# A minibinder against the J domain of GFA2

The target is the J domain of the mitochondrial chaperone protein dnaJ GFA2 from Arabidopsis thaliana.

Target sequence: DYYSVLGVSKNAQEGEIKKAYYGLAKKLHPDMNKDDPEAETKFQEVSKAYEILKDKEKRDLYDQVG

Starting design: MPRRVRELERQLEAGIKEAKEKLEKGRRAVEENRLKDAESYVVILFSILAAIVDIIMELKPLDPRLAKRYARREDRLDNRLSRLIKETFRKKRQ

Here is the predicted structure of the unmutated complex.
Amino acid sequence: DYYSVLGVSKNAQEGEIKKAYYGLAKKLHPDMNKDDPEAETKFQEVSKAYEILKDKEKRDLYDQVG
Amino acid sequence: MPRRVRELERQLEAGIKEAKEKLEKGRRAVEENRLKDAESYVVILFSILAAIVDIIMELKPLDPRLAKRYARREDRLDNRLSRLIKETFRKKRQ
């Protein structure tokens, strides 16, 4: 669930989604996590969730399919 | 409240200016294959854009029309950051 990946509610506003993404992406960036082999995978997961949820059309489609 | 709105605008303009400067430096860093520098600019940009979004969210109940204008400007910065991240990632794989 992309909302869970970003740690936001399904009702989250655009600003809440952006803020969650920027915070998580910074924490998970490989430069900040050189000792965590899963950081890059988690970074990619967070980035994918954001790509879908930041775009109104993609988000609406995602919510529709469930 | 007008004083608070003016202060938030001042902070937003400063943040946007800083974001644009870092985006341009990041773009040049990628172009010149200075990928460590590009990644450093990306990390800084996450913080700058988060702060901008915070200020927009505070501005919204005070002046919704102005907040919407700044949200559109932040969307443009966000799109530029996404491109920078993608280009940096692609060059690292080469």

Every structure, gain, loss and tie described here is a computational estimate, not a measurement.

The 94-residue binder meets the target with helices 2 and 3. Helix 2 lies along the target from Gly15 to Met32, with Phe46 nestled among the target's Tyr21, Tyr22, Ala25, Lys26 and Phe43. Helix 3 presents Glu74, Asp75 and Asp78 to the target's lysines and tyrosines. This design is the first running best, and all edits are to the binder.

## Helix 2 and the region around the target's Lys18

Val42His + Val43Met + Val53Ser vs. the running best, in predicted binding: advantage to the running best. His42 gains a hydrogen bond to the target's His29 while Glu39 loses its own, and Met43 keeps valine's partners. Ser53 gives up close contact with the target's Gly15 and Lys18, a plausible cost, though the edits cannot be separated.

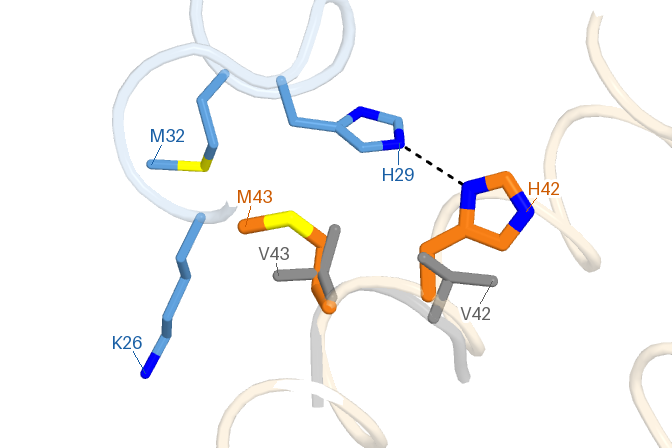
Val43Met and Val42His beside the target's Lys26, His29 and Met32, with old side chains gray, new ones orange and target residues blue. Dashes in these pictures mark polar contacts in a single prediction; some don't hold up in repeat predictions, and the text doesn't count them.

The Asp75Asn mutant's predicted binding parallels the running best, so Asp75 stays. On helix 3, aspartate forms a salt bridge with the target's Lys18 but also sits near its negative Glu14. Neutral asparagine only grazes both, so the lost attraction and relieved repulsion may cancel.

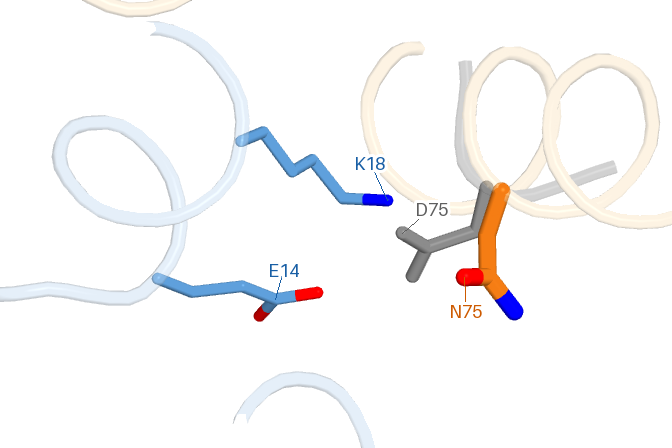
Asp75Asn with the target's Glu14 and Lys18.

With Val53Asp, predicted affinity falls sharply. Aspartate still touches the target's Lys18 but forms no salt bridge, and both it and neighbouring Met57 lose contact with the target's Gly15. Glycine leaves the helix surface exposed, and a nonpolar side chain probably covers it better than a polar one that must shed water.

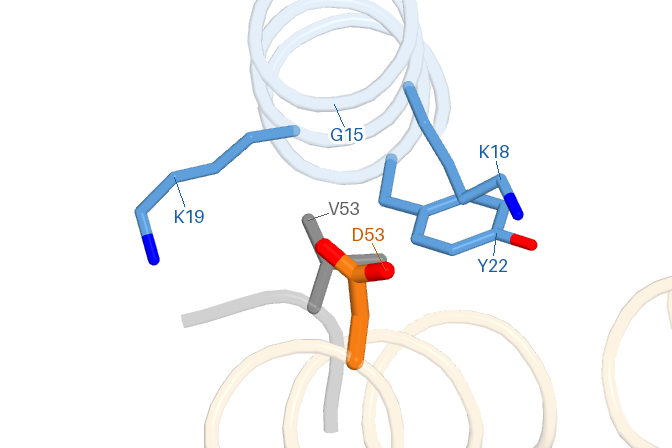
Val53Asp among the target's Gly15, Lys18, Lys19 and Tyr22.

## The target's tyrosines and the His29 loop

Val53Asn + Asp78Trp + Ile85Met vs. the running best: a large predicted advantage to the running best. Asn53 hydrogen-bonds to the target's Gly15 backbone, and Met85 remains peripheral. Trp78 leans against the target's Tyr21 and Tyr50 but sacrifices aspartate's hydrogen bonds to Tyr22 and Tyr50 and its salt bridge to Lys54. Binder Phe46 also loses aromatic partners, so the damage may have several sources.

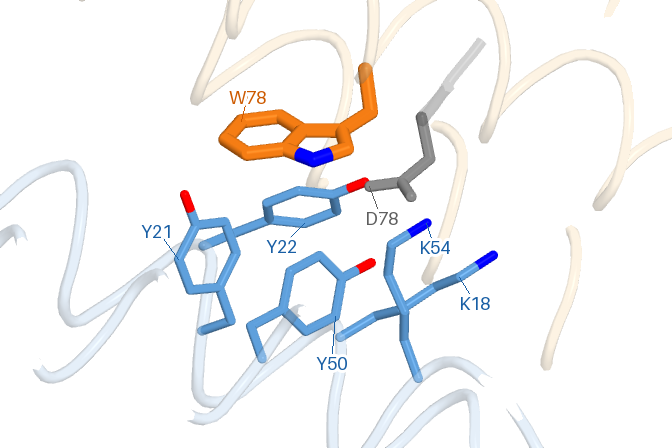
Asp78Trp with the target's Lys18, Tyr21, Tyr22, Tyr50 and Lys54.

The Glu39His + Val43Arg + Asp54Trp mutant underperforms the running best in predicted binding. Arg43 gains a salt bridge to the target's Asp31 but leaves Lys26. His39 lacks glutamate's hydrogen bond to the target's His29, and Trp54 touches the target's Lys19 without the former salt bridge. The new charge pair apparently cannot repay these losses.

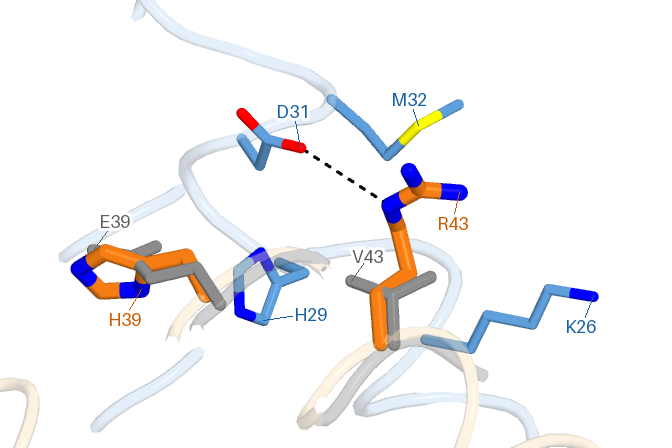
Val43Arg and Glu39His near the target's Lys26, His29, Asp31 and Met32.

Under Asp75Ser, predicted affinity holds steady, and the edit is not kept. Like asparagine, serine hardly reaches the target's Glu14 or Lys18. This suggests that a salt bridge beside a like charge brings little net benefit.

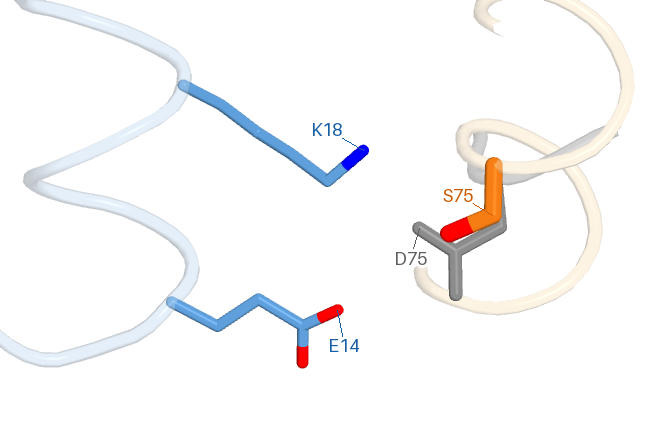
Asp75Ser beside the target's Glu14 and Lys18.

Glu39Asn + Phe46Trp + Asp78Arg vs. the running best, in modelled binding: the running best leads by far. The mutant cannot be placed reliably, so its contacts are unknown. Tryptophan may crowd the phenylalanine site, and arginine puts positive charge where aspartate paired with the target's Lys54.

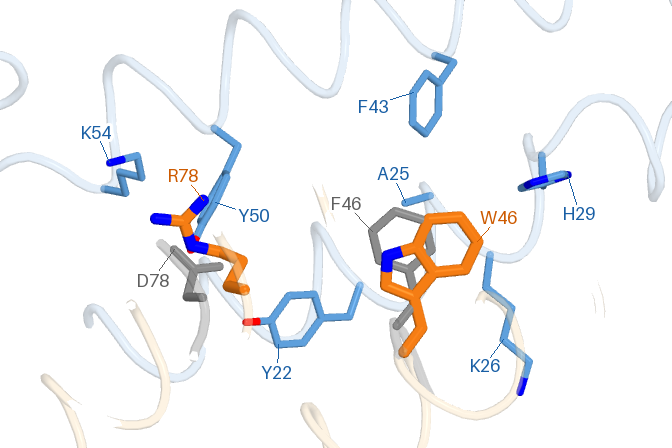
Phe46Trp and Asp78Arg with the target's Tyr22, Ala25, Lys26, Phe43, Tyr50 and Lys54.

The Phe46Val + Leu49Phe + Met57Phe mutant's predicted binding trails the running best. Val46 no longer reaches the target's Tyr21 and Tyr22. Phe49 keeps leucine's contact with Tyr22, and Phe57 adds the target's Lys19, but extra bulk along helix 2 seems a poor substitute for the central ring.

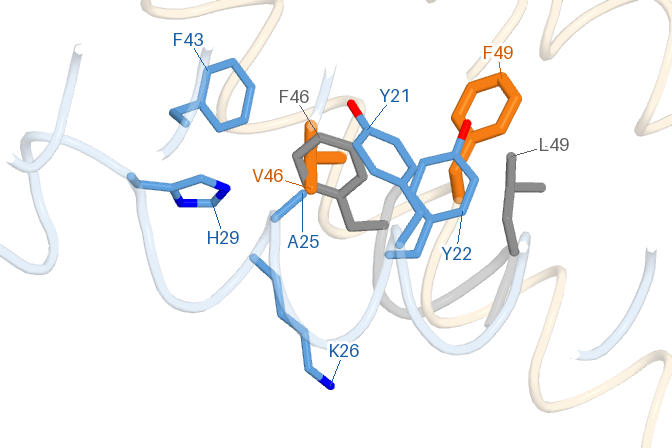
Phe46Val and Leu49Phe by the target's Tyr21, Tyr22, Ala25, Lys26 and Phe43.

When the binder takes Glu39Gly + Val42Leu + Asp78Val, its predicted affinity drops steeply. No dependable arrangement of the complex emerges. Valine cannot supply Asp78's polar bonds, and glycine may loosen helix 2, but both explanations are conjecture.

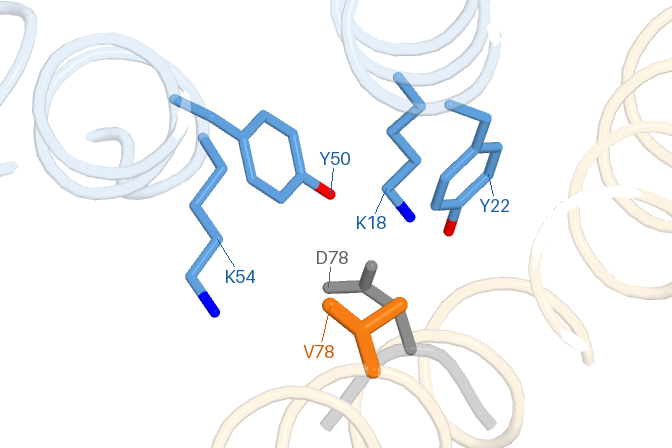
Asp78Val with the target's Lys18, Tyr22, Tyr50 and Lys54.

Ser40Val + Val43Ser + Asp78Leu vs. the running best: a wide predicted margin for the running best. The binding geometry is again unresolved. Leucine is close to aspartate in size but lacks its charge and hydrogen bonding, while Ser43 offers less nonpolar surface to the target's Met32. Either could matter.

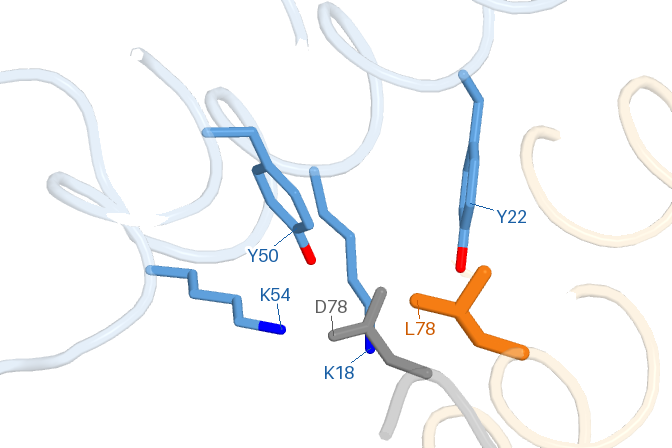
Asp78Leu facing the target's Lys18, Tyr22, Tyr50 and Lys54.

## The middle of helix 2 and the flanks

The Ala50Tyr mutant outperforms the running best in predicted binding and takes its place. Alanine touches only the target's Tyr22, whereas tyrosine keeps that contact and extends to the target's Lys19. The ring probably fills spare room, lying against the nonpolar stem of the lysine without disturbing existing bonds.

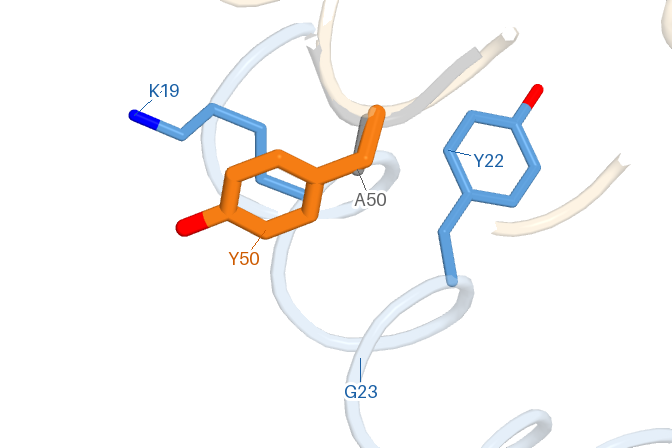
Ala50Tyr beside the target's Lys19, Tyr22 and Gly23.

With Phe46Val + Glu74Asp + Phe89Met added to this new running best, predicted affinity falls a long way. Val46 loses the target's Tyr21, Ala25 and Phe43. The shorter Asp74 keeps the salt bridge to the target's Lys18 but not the hydrogen bond to Tyr22. Met89, late in helix 3, retains the target's Phe43 and adds Glu40. Shortening the side chains at 46 and 74 is the likelier cost.

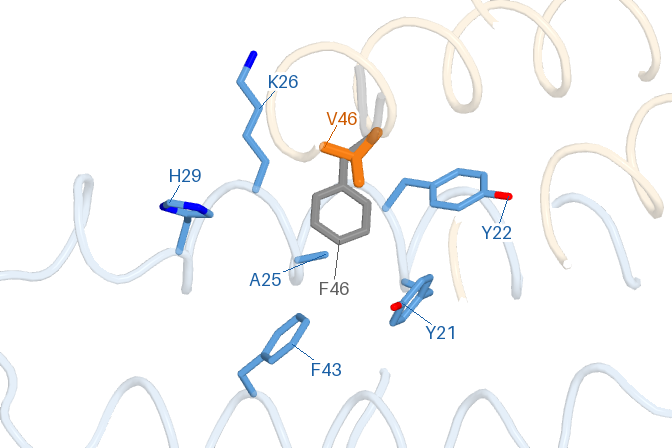
Phe46Val among the target's Tyr21, Tyr22, Ala25, Lys26 and Phe43.

Glu39Tyr + Met57Asp + Asp78Glu vs. the running best, in predicted binding: advantage to the running best. Tyr39 drops the hydrogen bond to the target's His29, and Asp57 trades contact with Gly15 for a salt bridge to Lys19. Glu78 preserves the salt bridge to the target's Lys54 but not the hydrogen bonds to its tyrosines, and binder Ser82 lets go of Lys54. Length, as well as charge, may matter at 78.

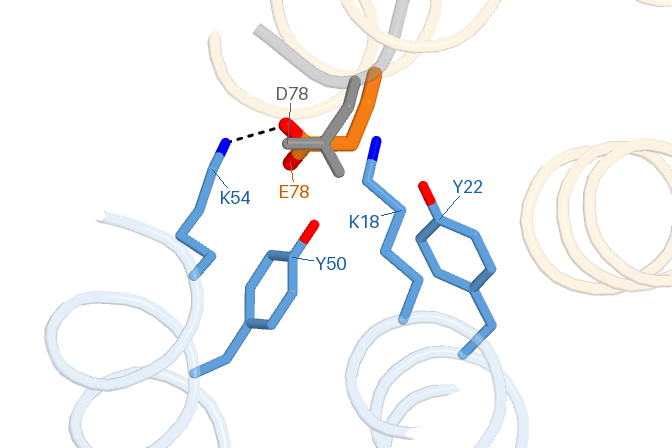
Asp78Glu with the target's Lys18, Tyr22, Tyr50 and Lys54.

The Glu39Ala + Ser47Ala + Leu49Phe mutant's predicted binding matches the running best, which stays. The alanines give up hydrogen bonds to the target's His29 and Lys26, while Phe49 still rests against Tyr22. Those bonds appear dispensable, although removing Glu39's charge from beside the target's Asp31 may offset their loss.

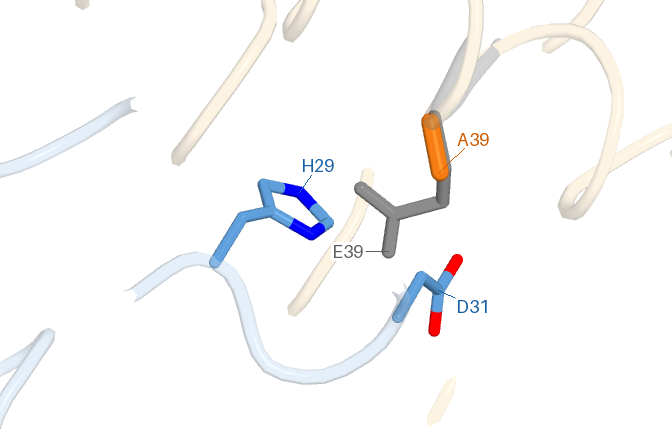
Glu39Ala near the target's His29 and Asp31.

Phe89Met alone leaves predicted affinity about level and is not adopted. Methionine only brushes the target's Phe43, and binder Ile85 also slips away from that ring. This edge seems tolerant, which points to Phe46Val, Glu74Asp or both as the source of the earlier combined loss.

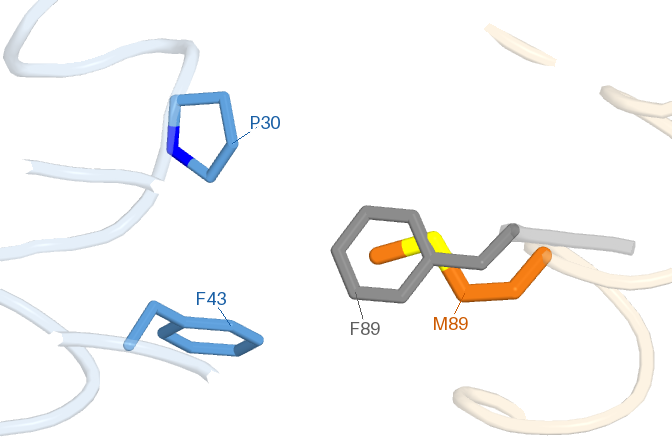
Phe89Met beside the target's Pro30 and Phe43.

Phe46Asn + Glu74Arg + Asp78Tyr vs. the running best: a large predicted advantage to the running best. There is no trustworthy complex from which to read contacts. The edits remove the central ring and the acids paired with the target's Lys18 and Lys54, so several supports probably fail together.

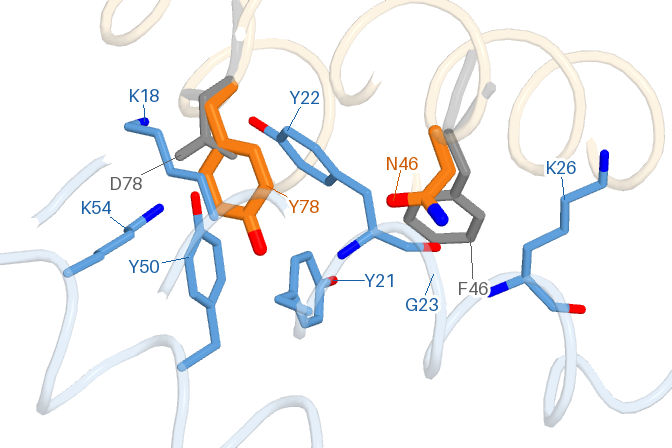
Phe46Asn and Asp78Tyr, laid onto the earlier design's pose, with the target's Lys18, Tyr21, Tyr22, Lys26, Tyr50 and Lys54.

The Asp54Ser mutant's predicted binding is on a par with the running best, so Asp54 remains. Serine stays against the target's Lys19 and replaces the salt bridge with a hydrogen bond. A small polar partner appears sufficient here.

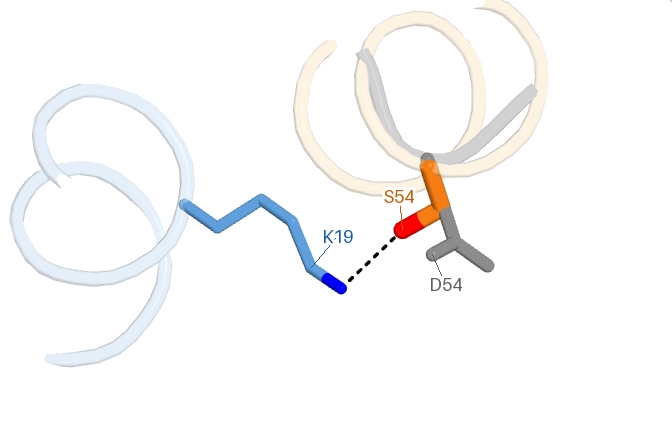
Asp54Ser with the target's Lys19.

Through Lys17Ala + Glu39Ser + Val43Ile, predicted affinity rises, and all three edits are kept. Ser39 leaves the target's His29 and hydrogen-bonds to Asp31, replacing a clash of like charges, while binder Lys92 gains a salt bridge to that same aspartate. Ile43 brings more nonpolar bulk to the target's Lys26, His29 and Met32. Position 17, on helix 1, has no lasting target contact before or after. No single edit can take the credit.

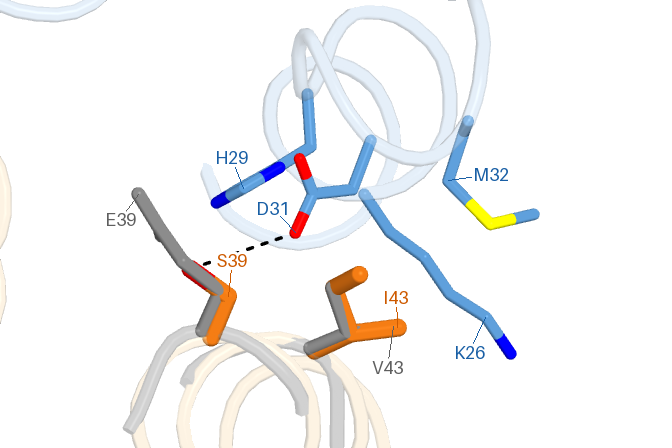
Val43Ile and Glu39Ser beside the target's Lys26, His29, Asp31 and Met32.

## The whole interface

The best design overall carries Lys17Ala + Glu39Ser + Val43Ile + Ala50Tyr. It is predicted to bind better than the start, with a confidently modelled interface.

Final design: MPRRVRELERQLEAGIAEAKEKLEKGRRAVEENRLKDASSYVIILFSILYAIVDIIMELKPLDPRLAKRYARREDRLDNRLSRLIKETFRKKRQ

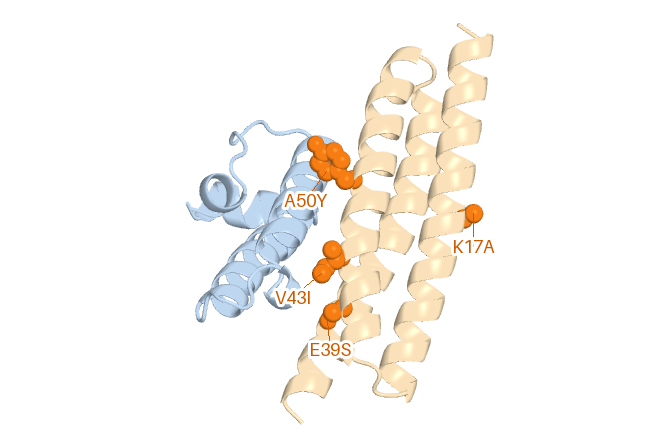
The final complex, with the target pale blue, the binder pale orange and side chains that differ from the start as orange spheres.

The predictions favor a largely nonpolar face on helix 2: phenylalanine at 46 among the target's aromatic rings, tyrosine at 50 across its Lys19 and Tyr22, valine at 53 over its Gly15, and isoleucine or valine at 43. Of these, only positions 50 and 53 are tested alone.

On helix 3, they favor Glu74 and Asp78, acids that each link a target lysine to tyrosine. Every mutant that replaces either fares worse, although always alongside other edits. Near the target's Asp31, the best design uses a small, neutral hydrogen-bond donor at 39 and a lysine at 92.

Binder positions 54, 75 and 89 tolerate the modest substitutions tried. The predictions argue against polar residues at 53, shrinking Phe46, and exchanging the fitted polar bonds of Asp78 for bulk, nonpolar surface or opposite charge.